The target is an HPt domain-containing protein from a Planctomycetota bacterium.

Target sequence: MTPLASGHPSEELRMNWSPETLAKPDTSTLEEIFDLKDEGDKEVLRELYQQLLEDGPLHVGELVHAMQKGELDEVDRISHRLKSSFGNLGFVAASALCNEIMRSARAGELDEAEEFVQHLEEAGEALVRGIATFLTTL

Starting nanobody, numbered sequentially along the chain: EVQLVESGGGLVQAGESLRLSCAASGSNLDIFLMGWYRQPPGKQREGVAAINDDGLTFYAESVKGRFAISKANAKNTVYLQMNSLRPEDTAVYYCKVLHDGKSYWGQGTQVTVSS

Predicted complex (target, then binder):
Amino acid sequence: MTPLASGHPSEELRMNWSPETLAKPDTSTLEEIFDLKDEGDKEVLRELYQQLLEDGPLHVGELVHAMQKGELDEVDRISHRLKSSFGNLGFVAASALCNEIMRSARAGELDEAEEFVQHLEEAGEALVRGIATFLTTL
Amino acid sequence: EVQLVESGGGLVQAGESLRLSCAASGSNLDIFLMGWYRQPPGKQREGVAAINDDGLTFYAESVKGRFAISKANAKNTVYLQMNSLRPEDTAVYYCKVLHDGKSYWGQGTQVTVSS
Repeated sequence: MTPLASGHPSEELRMNWSPETLAKPDTSTLEEIFDLKDEGDKEVLRELYQQLLEDGPLHVGELVHAMQKGELDEVDRISHRLKSSFGNLGFVAASALCNEIMRSARAGELDEAEEFVQHLEEAGEALVRGIATFLTTL
Repeated sequence: EVQLVESGGGLVQAGESLRLSCAASGSNLDIFLMGWYRQPPGKQREGVAAINDDGLTFYAESVKGRFAISKANAKNTVYLQMNSLRPEDTAVYYCKVLHDGKSYWGQGTQVTVSS
């Protein structure tokens, strides 16, 4: 028996691609990366979040266009960039979704990749709000 | 797995300069941020300077105008040029690298600035 069934009733959280889940920062992961009591780290984090707010929607738009054209090398490249940005800034679920886009694009699974990209696109406004909201607490 | 090698520390007089370097090595490096932190004697570790994968730089107020961070992407190496050093810059300086959602720390290099 795999560990899925018996010991971990909530292990399906990372497979929940709802906008609400994707837009929620994981503060415990973020605190392992940044010292939120250090003003220097807080300033760096503010600037990185602001950069994500400005560039993120553009990169998602490029990803959607690449997916629509079936340009899988482009899908792979853009999703890799988004995975890194989300993961390093504490958006663990959004990063995991980008990883699934990468995996499916590399495997040539066009229908699967398109479905994952649609989930990310649908979460775009929630992600902007989640990033902006967290930024105000820094 | 990421390994960090720091170098360039030492003993200098106030007003002099030092250049620290930190080389990251490992397989499939995808470094998001590289930076320098310092721990003054008897105090908490604090951030000094950082540079992200797009070349955007960040500095603590206490070092702006005196310190400059830069990187050599081909070698996954970050540098800290420290000019106009003051006794209060005395600390163990640590390199920090963010890779794949995790932070990695160097072992530290001592910088001592005598008046």

All structures and binding outcomes here come from computational prediction, and none was measured.

## Mutant 1: G101T

Gly101, in the binder's CDR3, hydrogen-bonded to target Asn88 through its backbone. With G101T, predicted binding improved over the starting design.

Threonine kept that bond and lay against target Gly87 and Asn88, while binder Phe32 reached target Ser85. The added contact apparently outweighed several losses, including the salt bridge from binder Asp100 to target Lys83. This mutant became the current lead.

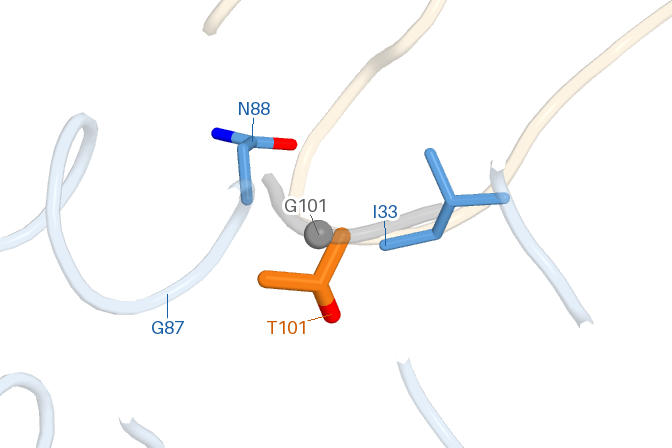
G101T beside target Ile33, Gly87 and Asn88, with the old side chain in gray, the new one in orange and target residues in blue. These views use one predicted model apiece and draw its polar contacts as dashes; some don't hold up in repeat predictions, and the text doesn't count them.

## Mutant 2: N52G

Asn52, in the binder's CDR2, made a hydrogen bond to target Gln51. The consequence of N52G was weaker predicted binding than the current lead's.

Glycine made no lasting contact with the target. Losing the side-chain amide and its hydrogen bond was the likely cost, and Asn52 stayed.

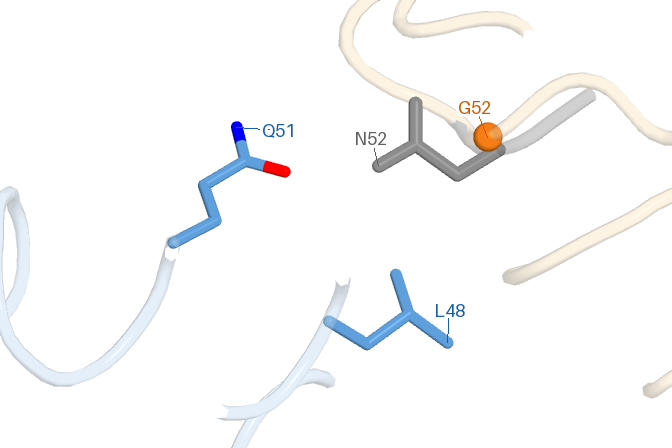
N52G with target Leu48 and Gln51.

## Mutant 3: D100F/T101N

In CDR3, binder Asp100 no longer had a stable partner, while Thr101 touched target Gly87 and Asn88 and held the backbone bond to Asn88. Predicted affinity for D100F/T101N stood far below that of the current lead.

Phe100 only grazed Asn88. Asn101 kept the Gly87 contact and the backbone bond, and added a bond to the backbone of Asn88, but binder Phe32 lost target Ser85. A large hydrophobic ring with little to cover may have been a liability, though the two mutations were not separated. Both were dropped.

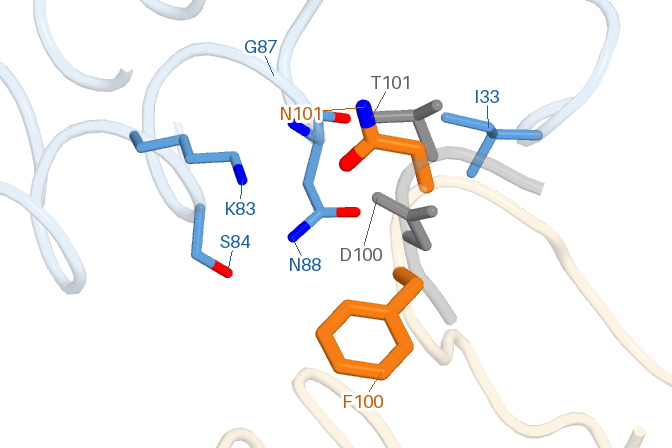
D100F/T101N near target Ile33, Lys83, Ser84, Gly87 and Asn88.

## Mutant 4: D30Y/F58V

Binder Asp30, in CDR1, hydrogen-bonded to target His80, and Phe58, in CDR2, rested on target Val44, Glu47 and Leu48. The D30Y/F58V mutant gave a gain in predicted affinity.

Tyr30 traded the hydrogen bond for contact with His80 and Ser84, and Val58 sat against Glu43, Val44 and Glu47. Binder Leu33 and Asn52 now reached Leu48, and Ala50 reached Val44, although the Asp54 bond to target Gln51 and the Lys96 salt bridge to target Asp41 were lost. The smaller valine may have let its neighbors settle onto the helix while tyrosine covered more surface, but neither could be credited alone. The pair entered the current lead.

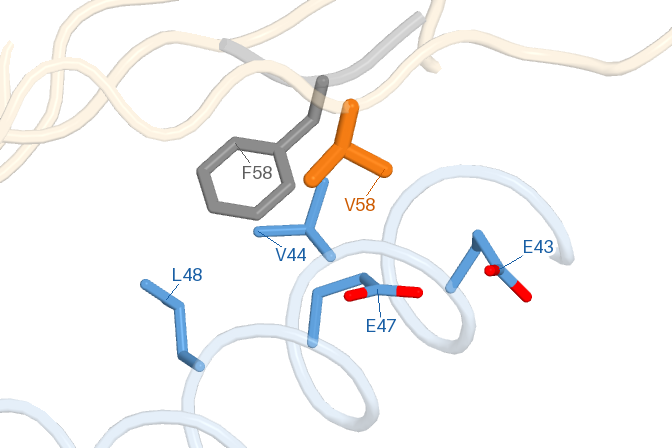
F58V against target Glu43, Val44, Glu47 and Leu48.

## Mutant 5: V58N

Binder Val58 lay along the target helix at Glu43, Val44 and Glu47. With V58N, predicted binding weakened sharply.

Asparagine kept only Glu47. Binder Ala50 also left Val44, and framework residues Tyr37 and Gly47 lost contacts with target Asp41 and Asp38, respectively. A polar amide was probably a poor cover for Val44 and the aliphatic stems of the glutamates. Valine was retained.

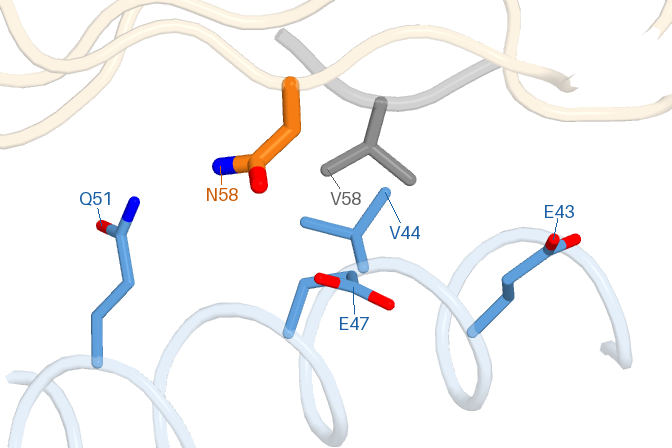
V58N with target Glu43, Val44, Glu47 and Gln51.

## Mutant 6: F32Y/V58Y

Binder Phe32, in CDR1, nestled among target Leu48, Ser85 and Asn88, and Val58 covered Glu43, Val44 and Glu47. F32Y/V58Y resulted in much worse predicted binding.

Tyr32 touched the same three residues, and Tyr58 exchanged the Glu47 contact for a hydrogen bond to Glu43. Elsewhere, binder Tyr30 lost target Ser84, Leu98 lost Asn88, and Gly47 lost its backbone bond to Asp38. The extra bulk at either site may have disturbed the wider fit, and the current lead was unchanged.

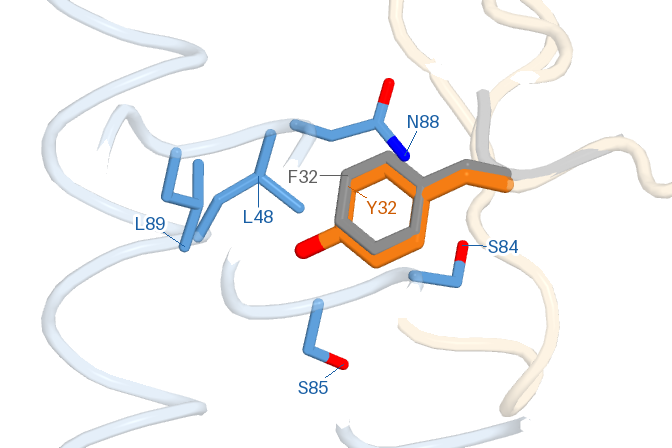
F32Y among target Leu48, Ser84, Ser85, Asn88 and Leu89.

## Mutant 7: Y59K/T101P

Binder Tyr59, in CDR2, only brushed target Glu43, whereas Thr101 touched Gly87 and Asn88 and bonded to Asn88 through its backbone. Predicted affinity for Y59K/T101P was greatly diminished against the current lead.

Lys59 found no regular partner, and Pro101 merely skimmed Ile33 and Asn88. Proline has no backbone NH to donate and restricts loop shape, which plausibly explained the missing hydrogen bond. The lysine may also have contributed, and neither mutation was kept.

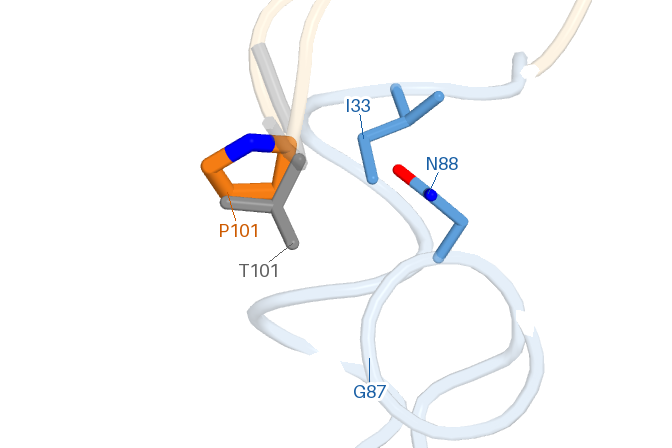
T101P near target Ile33, Gly87 and Asn88.

## Mutant 8: F32L/Y59V

Binder Phe32 contacted target Leu48, Ser85 and Asn88, while Tyr59 had only its slight contact with Glu43. The F32L/Y59V mutant showed a large loss in predicted affinity.

Leu32 hardly reached Asn88, Val59 grazed Glu47, and the binder shifted on the target. Its framework made new contacts, Tyr37 with target Gly40 and Val44 and Arg45 with Asp38, while Tyr30 and Leu33 each lost one. Leucine may have been too small to replace the ring as an anchor, although Y59V was not tested alone. The mutant was set aside.

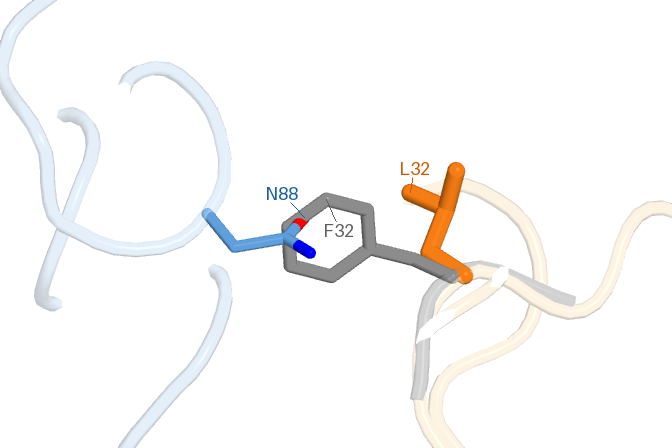
F32L beside target Asn88, with the old binder laid onto the new pose.

## Mutant 9: T101A/S103A

Binder Thr101 touched target Gly87 and Asn88 and carried the backbone bond to Asn88, while Ser103, also in CDR3, lightly brushed Glu32 and Ile33. With T101A/S103A, predicted binding improved.

Ala101 gave up threonine's side-chain contacts but kept the backbone bond, and Ala103 settled against Ile33. Binder Leu98 lost its contact with Asn88. A methyl group probably suited the nonpolar Ile33 better than a hydroxyl did, and the backbone bond seemed to matter more than threonine's bulk. Both alanines passed into the current lead, their separate effects unresolved.

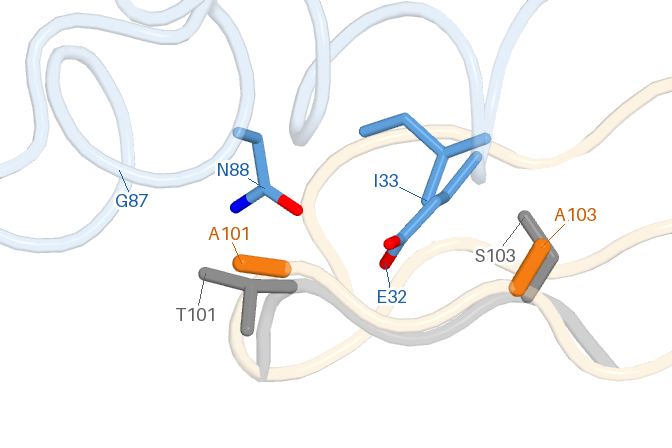
T101A/S103A with target Glu32, Ile33, Gly87 and Asn88.

## Mutant 10: Y30S/D100T

Binder Tyr30 lay over target His80 and Ser84, and Asp100 made only glancing contact with Lys83 and Asn88. The effect of Y30S/D100T was far weaker predicted binding.

Neither new residue held a contact, and binder Phe32 and Leu33 lost target Ser85 and Leu48, respectively. Removing the tyrosine ring may have loosened CDR1 as a whole, though losing the negative charge near Lys83 could also have mattered. Tyr30 and Asp100 remained.

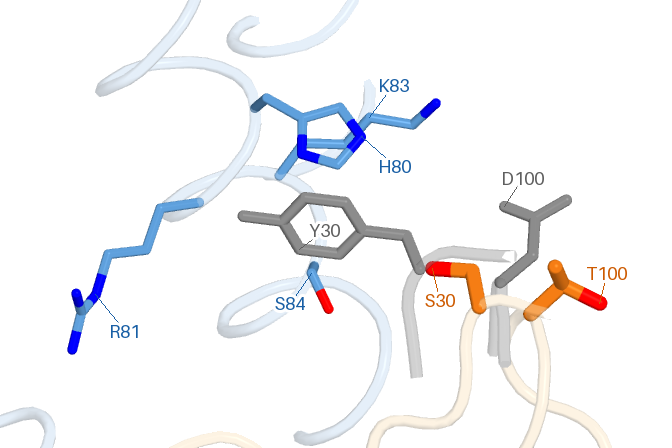
Y30S/D100T near target His80, Arg81, Lys83 and Ser84.

## Mutant 11: N52R

Binder Asn52 touched target Leu48 and hydrogen-bonded to Gln51. Predicted affinity for N52R fell well below that of the current lead.

Arginine only skimmed Leu48, Gln51 and Asp55, forming no salt bridge with the aspartate. Binder Phe32 lost target Leu89, and Leu33 lost Phe34. The long, charged side chain probably could not fit where the short amide had bonded, and it was not carried forward.

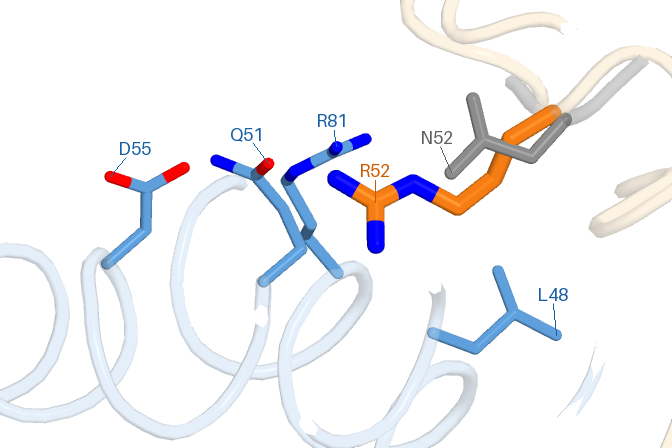
N52R with target Leu48, Gln51, Asp55 and Arg81.

## Mutant 12: N52Q/L98M

Binder Asn52 engaged target Leu48 and Gln51, and Leu98, in CDR3, rested against Ile33 and Phe34. The N52Q/L98M mutant brought a steep loss in predicted affinity.

Met98 kept both of leucine's partners. Gln52 still touched Leu48 but bonded to Asn88 instead of Gln51. The binder moved, with Tyr30 leaving target His80 and Ser84 and Phe32 leaving Leu48. One extra methylene may have been enough to misplace the amide, though a role for methionine could not be excluded. The current lead stood.

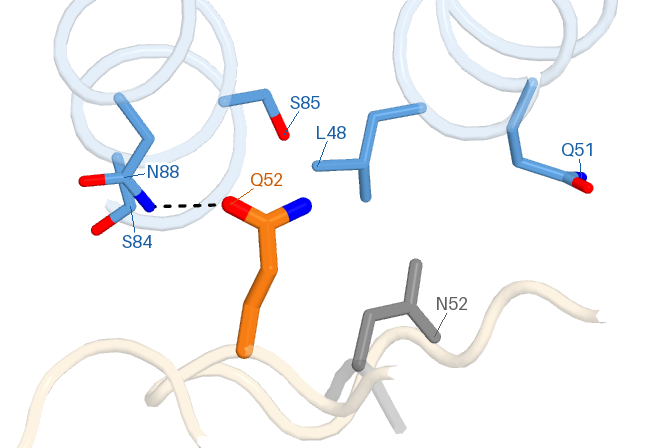
N52Q among target Leu48, Gln51, Ser84, Ser85 and Asn88.

## Mutant 13: F32L/N52P

Binder Phe32 sat among target Leu48, Ser85, Asn88 and Leu89, and Asn52 touched Leu48 and bonded to Gln51. With F32L/N52P, predicted binding weakened greatly.

Leu32 had only marginal contact with Asn88, as did Pro52 with Leu48 and Asn88, and the binder again changed position. New salt bridges from binder Arg45 and Lys96 to target Asp38 and Asp41 apparently could not replace the ring and the hydrogen bond. Both mutations were discarded.

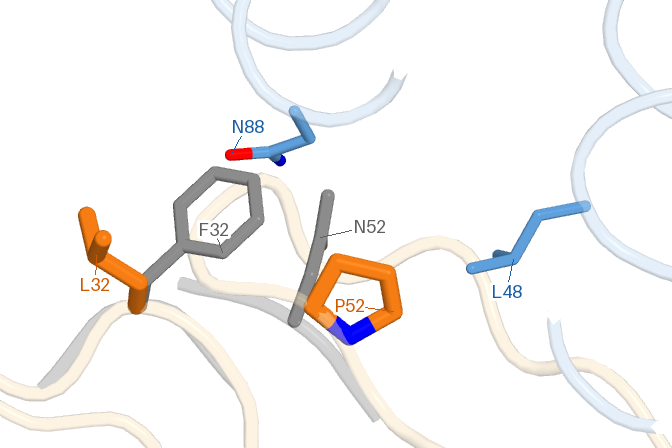
F32L/N52P near target Leu48 and Asn88, with the old binder laid onto the new pose.

## Mutant 14: L33Y/V58I

Binder Leu33, in CDR1, spanned target Phe34 and Leu48, while Val58 covered Glu43, Val44 and Glu47. L33Y/V58I led to much poorer predicted binding.

Tyr33 touched Val44 in place of leucine's two partners, and Ile58 lost Glu43. Tyrosine was perhaps too large for the nonpolar space between Phe34 and Leu48, but the milder change to isoleucine was not isolated. Neither was adopted.

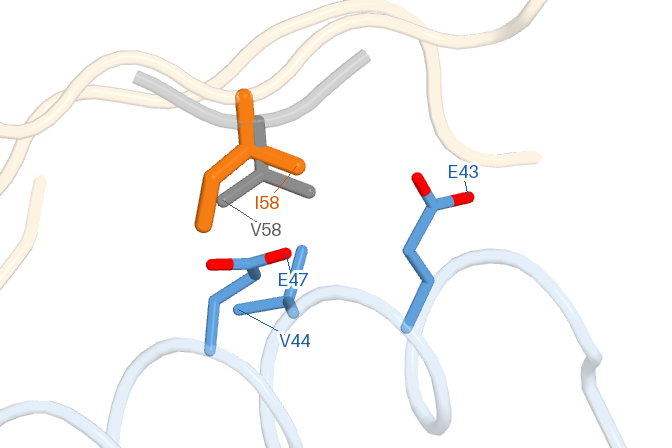
V58I against target Glu43, Val44 and Glu47.

## Mutant 15: N52H/D54Y

Binder Asn52 contacted target Leu48 and Gln51. Asp54, also in CDR2, formed a salt bridge with target Arg81 while lying close to the like-charged Asp55. Predicted affinity for N52H/D54Y was far lower than the current lead's.

His52 kept Leu48 but lost the bond to Gln51. Tyr54 touched target Gln51, His59 and Arg81 and hydrogen-bonded to the arginine, while binder Leu33 lost target Phe34. The added contacts and relief of charge repulsion seemingly did not repay the lost hydrogen bond and salt bridge. The pair was not kept.

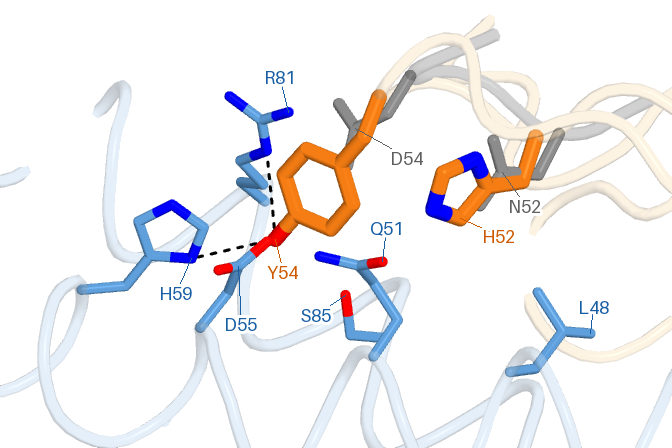
N52H/D54Y with target Leu48, Gln51, Asp55, His59, Arg81 and Ser85.

## What the predictions favored

Mutant 9 was the best design overall, differing from the start by D30Y/F58V/G101A/S103A. Its predicted binding was far better than the starting nanobody's, and its interface was modelled with confidence.

Final sequence: EVQLVESGGGLVQAGESLRLSCAASGSNLYIFLMGWYRQPPGKQREGVAAINDDGLTVYAESVKGRFAISKANAKNTVYLQMNSLRPEDTAVYYCKVLHDAKAYWGQGTQVTVSS

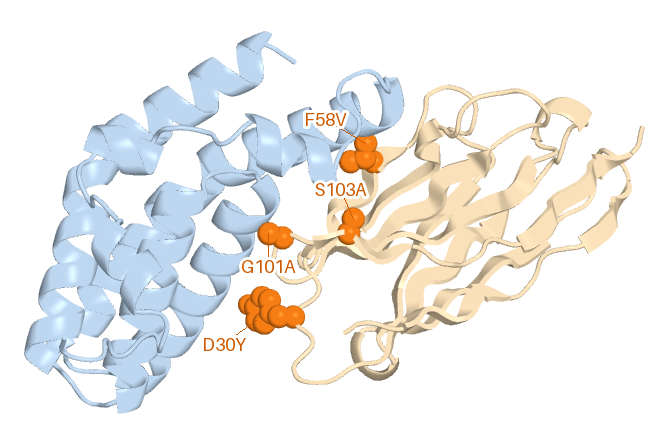
The whole final complex, with the target in pale blue, the binder in pale orange and the side chains that differ from the start as orange spheres.

The predictions favored a closely fitted, largely nonpolar core. Binder Phe32 sat among target Leu48, Ser85, Asn88 and Leu89, Leu33 spanned Phe34 and Leu48, and Leu98 and Ala103 covered Ile33. A compact hydrophobic valine at binder position 58 suited target Glu43, Val44 and Glu47, with Leu56 alongside on Glu47 and Gln51. An aromatic ring at position 30 suited target His80 and Ser84. Much of this evidence came from paired mutations, so the individual preferences remained inferences.

Among the polar contacts, the clearest preference was for a short amide at binder position 52, bonded to target Gln51. Every replacement lost that bond and was predicted to bind worse. Position 101 appeared to need a small residue able to keep the backbone bond to target Asn88. The final model also retained the salt bridge from binder Asp54 to target Arg81, and hydrogen bonds from Tyr37 to Asp41 and from Lys96 to the backbone of Ile33.

The predictions argued most directly against glycine or arginine at binder position 52 and asparagine at 58. Less directly, they disfavored proline at 101, leucine or tyrosine at 32, tyrosine at 33 and serine at 30. Extra salt bridges were a poor guide, since the one from binder Lys96 to target Asp41 appeared in several mutants with much weaker predicted binding.